Fitting a helical minibinder to chickpea ATS3B

A patch of protein surface that mixes oily and charged groups poses a problem in chemistry. Aromatic rings and leucines favor nonpolar company, while nearby charges and tyrosine hydroxyls need water or a polar partner. Such a patch, made mostly of strands, is the site here on embryo-specific protein ATS3B-like isoform X3 from Cicer arietinum. The binder is a 68-residue minibinder with two helices.

Target sequence, possibly one domain of the protein: MKRKKNLDKLNCNYRVAIKTSCLSPLITNDRITLLFGNATRYETVYVENVGGPNSKTRLEPCKTDVLDLEGPCGYNICKVLIYRSRPHNGVRRPNDDRWIVESVTIDDYRKPPITFYYKPNYIIPDDGFGYGPNYCHRD

Starting binder: RKKEEEEFRAMQKMAAKLFRMLLRLRRRMKSGKGMGKKERRMLKRMMRKLRKELNKLFRMLDKMQRRQ

Structure prediction before any mutation:
Amino acid sequence: MKRKKNLDKLNCNYRVAIKTSCLSPLITNDRITLLFGNATRYETVYVENVGGPNSKTRLEPCKTDVLDLEGPCGYNICKVLIYRSRPHNGVRRPNDDRWIVESVTIDDYRKPPITFYYKPNYIIPDDGFGYGPNYCHRD
Amino acid sequence: RKKEEEEFRAMQKMAAKLFRMLLRLRRRMKSGKGMGKKERRMLKRMMRKLRKELNKLFRMLDKMQRRQ
Repeated sequence: MKRKKNLDKLNCNYRVAIKTSCLSPLITNDRITLLFGNATRYETVYVENVGGPNSKTRLEPCKTDVLDLEGPCGYNICKVLIYRSRPHNGVRRPNDDRWIVESVTIDDYRKPPITFYYKPNYIIPDDGFGYGPNYCHRD
Repeated sequence: RKKEEEEFRAMQKMAAKLFRMLLRLRRRMKSGKGMGKKERRMLKRMMRKLRKELNKLFRMLDKMQRRQ
């Protein structure tokens, strides 16, 4: 018997593969947060320990980082946003350590995984959102 | 045309601003030493409101992209 009536929102499990462009710097201190969306809204799925000084997820060029995440349940995921932040500790950082994304693949364990490809050399705005392809209007 | 691009960019900036506020609140919740139940509930309510406002902005941004 399933109890779907509790007031806490259901969380879903995701496997997310983040491929870093071969053009990305060897080391980045950027942190990223993913938002998944369907035709009507975006849900926030936080990607912890991605980038930054003590991250176990290094976002190295030409490599794919696979993360198991928990977040709000979304149906018919067809768009994605990436928020990229640069940690600051009072030191101005050069522009040559900015992370460059190649693709994000989302597996929600209900539908075949979907991959969002970014334009080559796309740099997400500092402390801002990068928009990926939007597949929602194909219907 | 130029005015539509300025409006779009202003809304992108607002969305980023609201998201940074949301991340600050989330960080406060995670580090929650000494935080009472009342404060935690207030932060959750504020985060919920911010998510709602963010989704409004994202829908408007999506509409503006479709018209271009």

All structures here are modelled, and every effect on binding is a computer's judgment of a predicted interface, not a measurement.

At the start, the binder's first helix lays F19 and L23 against the target's Y83, while its R26 and K30 pair with the target's E48. From the second helix, F58 rests among hydrophobic side chains and D62 pairs with the target's K79. Each mutant is built on the current lead, initially this design, and compared with it.

1. F58M lowers predicted affinity. The second-helix phenylalanine packs against the target's L35, Y42, L81 and F129, whereas methionine keeps Y42 and L81 but loses the others. A thin, flexible chain probably cannot span this patch as a broad ring does, so F58 stays.

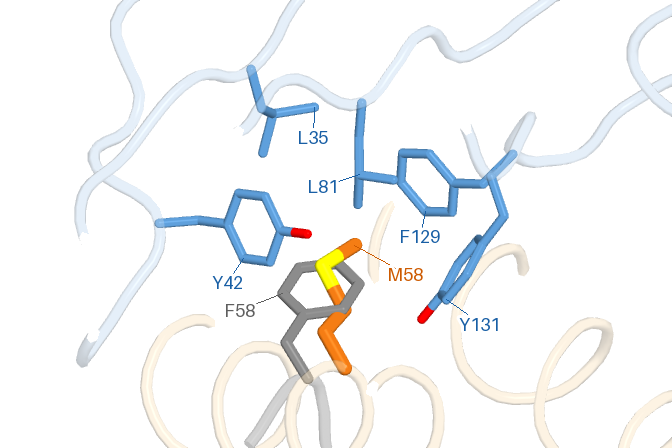
F58M beside target L35, Y42, L81, F129 and Y131, with the old side chain gray, the new one orange and target residues blue. Throughout, dashed lines are the polar contacts of just the one model drawn; the text follows the consensus of the predictions, so the two can differ.

2. With K30R and D62N together, predicted affinity falls. Arginine preserves the first helix's salt bridge to target E48. Neutral asparagine gives up the bridge to target K79 and only grazes Y42 and N134. That lost charge pair is the likelier cause, though the replacements are not separated. Neither is kept.

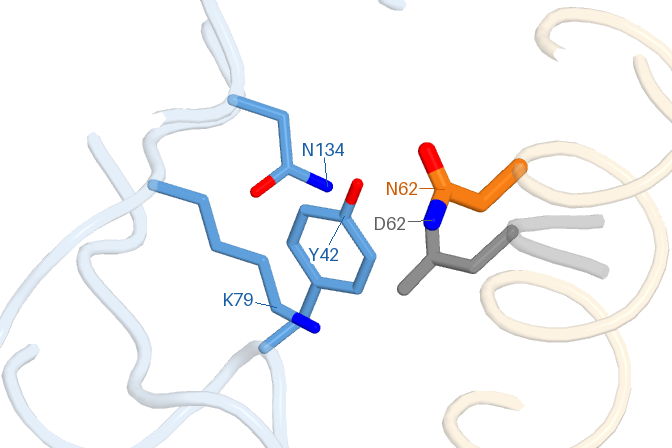
D62N with target Y42, K79 and N134.

3. Pairing F58L with D62S also reduces predicted affinity. Leucine, like methionine, holds the target's Y42 and L81 without reaching L35 or F129. Serine forms no salt bridge with target K79 and merely brushes N134. Either loss could account for the result, and the starting design remains the current lead.

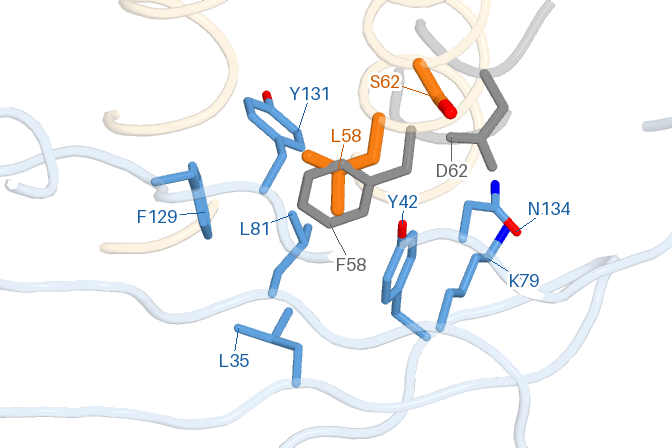
F58L and D62S among target L35, Y42, K79, L81, F129, Y131 and N134.

4. F58V sends predicted affinity sharply down. The model no longer places the binder with confidence, so there are no new contacts to read. Valine is hydrophobic but much shorter than phenylalanine, which suggests that this position needs reach as well as nonpolar character. The replacement is dropped.

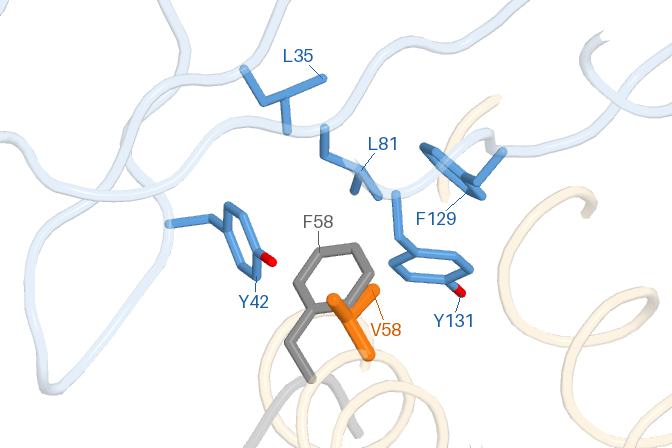
F58V near target L35, Y42, L81, F129 and Y131.

5. Combining F19N and K30R brings a large fall in predicted affinity. No reliable binding arrangement emerges, and both are discarded. F19 normally covers the target's T33, L35, Y83 and F129, a poor setting for a small polar amide. Since mutant 2 still docks with K30R, suspicion falls mainly on the asparagine.

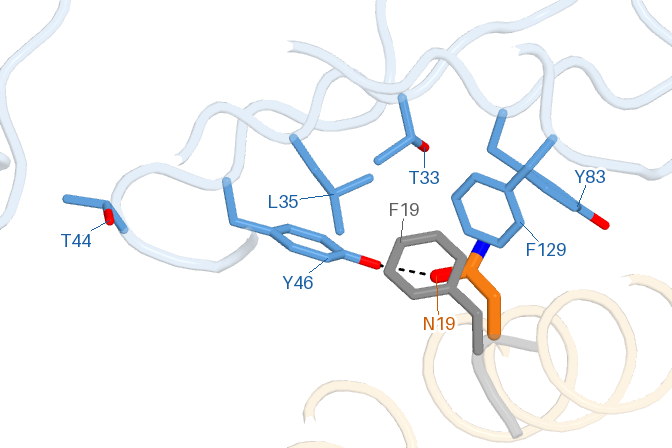
F19N with target T33, L35, T44, Y46, Y83 and F129.

6. Under R26A and F58E, predicted affinity falls steeply. The binder's placement is again uncertain. Alanine cannot reproduce R26's packing on target Y46 or its salt bridge to E48, and glutamate brings a charge to the hydrophobic patch that F58 covers. Both could be costly, and neither carries forward.

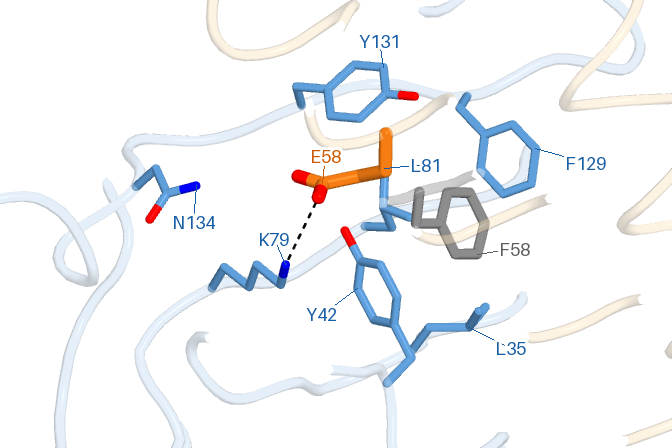
F58E beside target L35, Y42, K79, L81, F129, Y131 and N134.

7. L23W leaves predicted affinity about level. Leucine in the first helix packs on the target's Y83, while tryptophan leans on Y46 instead. Trading one tyrosine for another may roughly balance out. There seems to be room for the larger ring but no reward, so L23 remains.

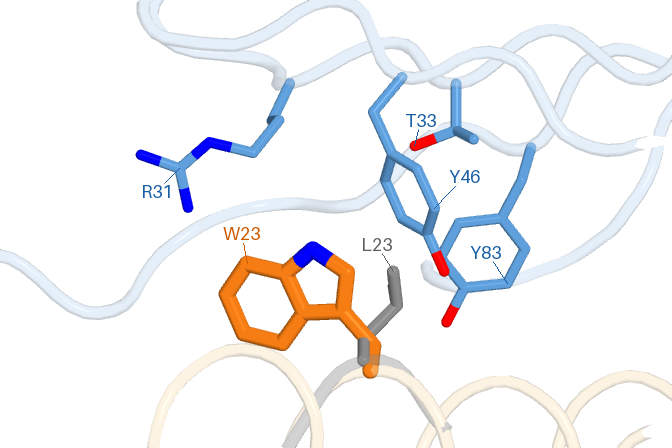
L23W with target R31, T33, Y46 and Y83.

8. With Q12E and L61I, predicted affinity rises. The old residues, one on each helix, only skim the target's Y131, and both new ones pack against it. A tyrosine offers a ring for nonpolar atoms and a hydroxyl for polar ones, which may suit this pair. Their separate shares are unknown, and both enter the current lead.

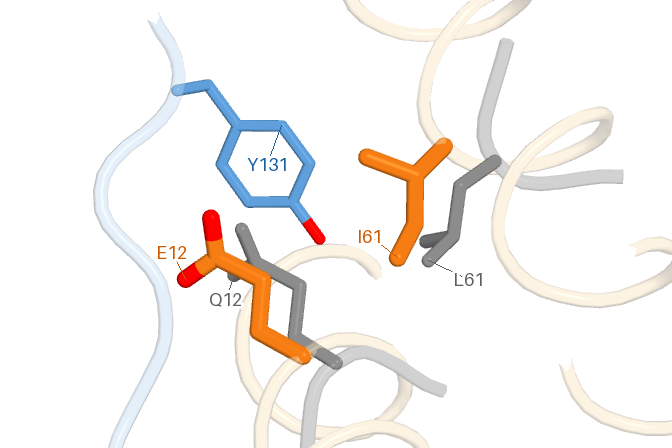
Q12E and L61I around target Y131.

9. A16I raises predicted affinity. The first-helix alanine makes only glancing contact with the target's Y83, D127, G128 and F129. Isoleucine packs on G128 and F129, plausibly filling space that a methyl group leaves open. The binder's E12 also gains a hydrogen bond to target Y131. This mutant becomes the current lead.

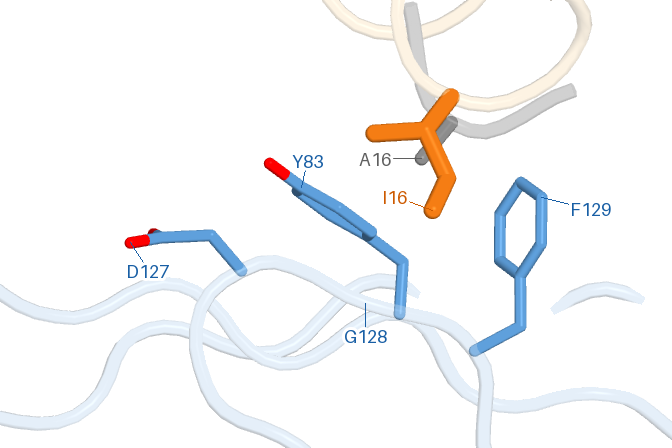
A16I beside target Y83, D127, G128 and F129.

10. Predicted affinity holds roughly steady with Q65I. Glutamine in the second helix already packs on the target's Y131, and isoleucine does the same. A more hydrophobic side chain apparently adds little to this existing contact, so the current lead keeps Q65.

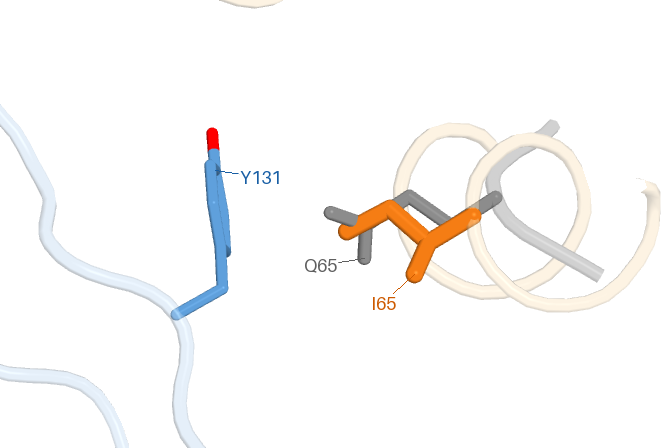
Q65I next to target Y131.

11. R59I makes predicted affinity fall. Both side chains hardly meet the target's T40. Elsewhere on the second helix, N55 gains a hydrogen bond to that threonine's backbone and D62 packs on target Y42. These contacts do not explain the decline, though arginine may simply suit the helix better than a beta-branched residue does. R59 is retained.

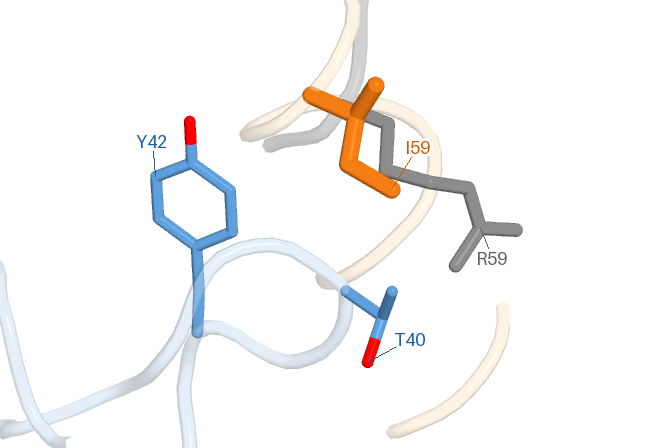
R59I near target T40 and Y42.

12. After R20S, predicted affinity is lower. This first-helix arginine, which initially bonds to the backbone of target D127, makes a hydrogen bond to target Y83 in the current lead. Serine has a hydroxyl but scarcely reaches the tyrosine, so length is probably what it lacks. The arginine stays.

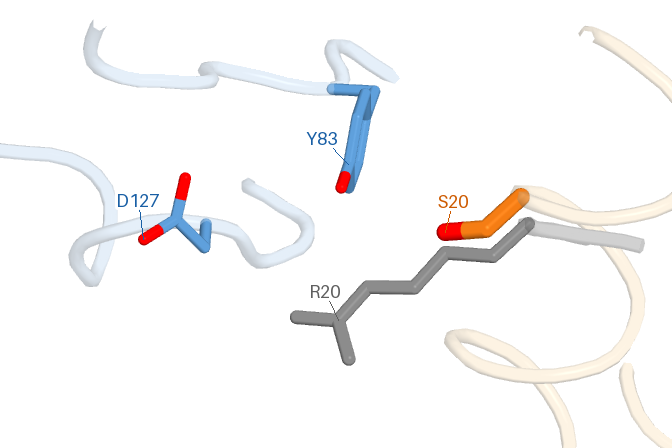
R20S with target Y83 and D127.

13. A15L together with R66E produces a steep fall in predicted affinity. Leucine on the first helix packs against target F129, which alanine only brushes. Neither residue at 66, near the binder's end, has a consistent target contact. The contacts leave the result unexplained: crowding or the charge reversal could contribute. Both replacements are set aside.

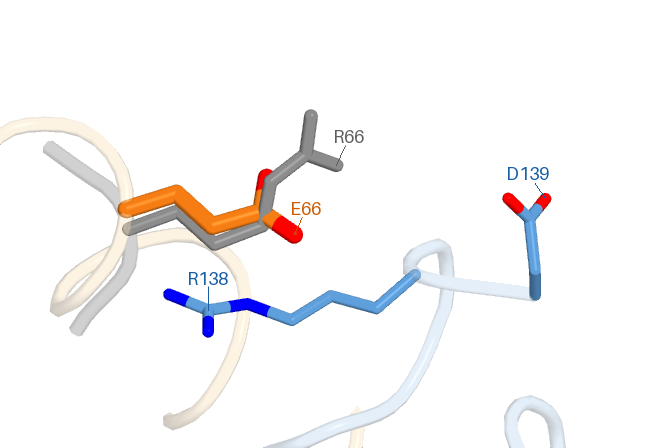
R66E near target R138 and D139.

14. Predicted affinity rises with F19L. Leucine keeps the target's Y83 and F129 while giving up T33 and L35. Nearby, the binder's A15 now packs on F129, and its I16 shifts from G128 to Y83. A smaller side chain that is still nonpolar may let the first helix settle more snugly. F19L joins the current lead.

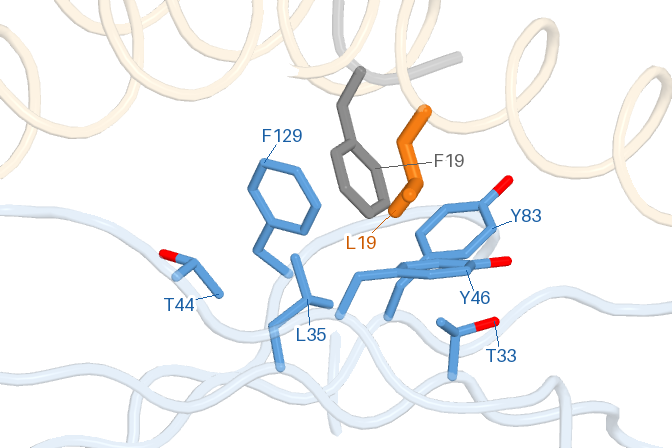
F19L among target T33, L35, T44, Y46, Y83 and F129.

15. L19Q plus R26I lowers predicted affinity. Glutamine still lies against target Y83 and F129, but puts a polar amide beside those rings. Isoleucine keeps target Y46 and loses the salt bridge to E48. The binder's I16 slips from Y83 back to G128, and its K30 gains packing on Y46. Either replacement could be responsible, and neither is adopted.

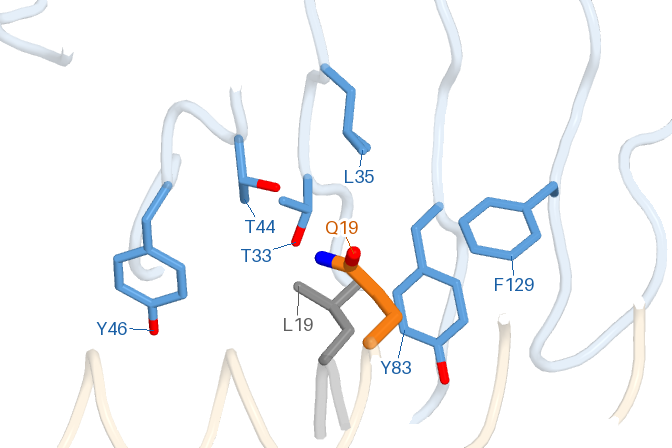
L19Q with target T33, L35, T44, Y46, Y83 and F129.

16. When L23V is combined with N55L, predicted affinity falls. L23 now packs on the target's T33, Y46 and Y83, and the shorter valine exchanges all of these for E48. On the second helix, leucine loses N55's contact with target E43 and only skims Y42 and T44. New packing by binder L19, L22 and R66, on target T33, Y46 and H137 respectively, seems not to compensate. The pair is dropped, with the cause unresolved between them.

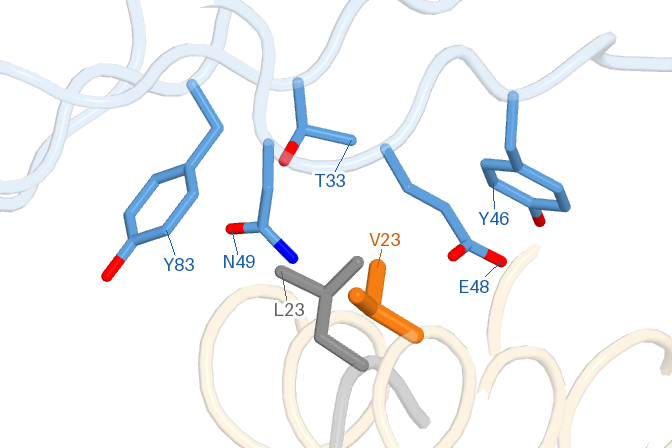
L23V beside target T33, Y46, E48, N49 and Y83.

17. R20Q leaves predicted affinity essentially unchanged. Glutamine preserves the hydrogen bond to target Y83, although both this position and binder I16 lose their packing on that ring. Alongside the serine result, this suggests that polar reach matters more here than positive charge. The current lead keeps R20.

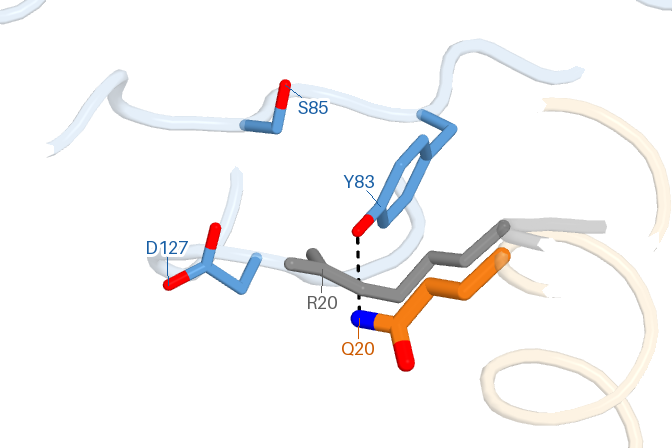
R20Q with target Y83, S85 and D127.

The best design overall is mutant 14, carrying Q12E, A16I, F19L and L61I. Its interface is confidently modelled, and its predicted affinity is far above that of the start.

Final binder: RKKEEEEFRAMEKMAIKLLRMLLRLRRRMKSGKGMGKKERRMLKRMMRKLRKELNKLFRMIDKMQRRQ

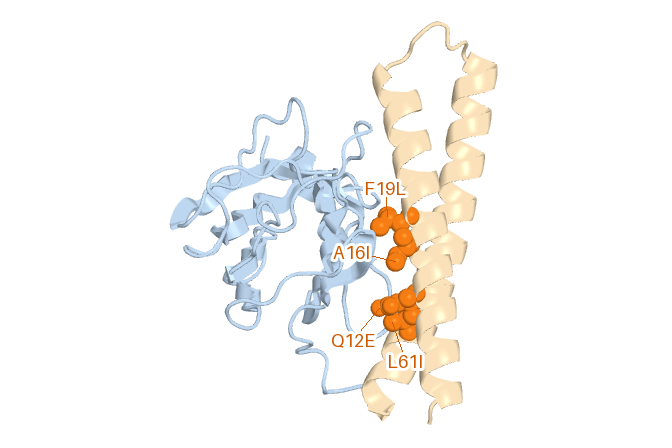
The whole final complex, with the target pale blue, the binder pale orange and side chains that differ from the start as orange spheres.

So what does this target want? The predictions favor well-fitted nonpolar cover for its aromatic strands. Binder I16 and L19 lie across target Y83 and F129, outperforming alanine and phenylalanine respectively, and L23 extends the cover to T33 and Y46. Position 58 prefers phenylalanine, which spans target L35, L81 and F129. Around target Y131, the favored combination is binder E12 and I61, with F8 and Q65 also packing there.

Among polar contacts, the predictions favor a long hydrogen-bonding residue at binder position 20, either arginine or glutamine, for target Y83. They also support keeping binder R26 opposite target E48 and binder D62 opposite target K79, although those bridges are only ever removed alongside other replacements.

The computed results argue against shrinking binder position 58, putting serine at 20 or isoleucine at 59, and combining A15L with R66E. Polar residues at 19 and valine at 23 also look unpromising, on the evidence of double mutants. Extra hydrophobic contact is not enough in itself: the modelled gains appear to come where a side chain fits the space the target offers.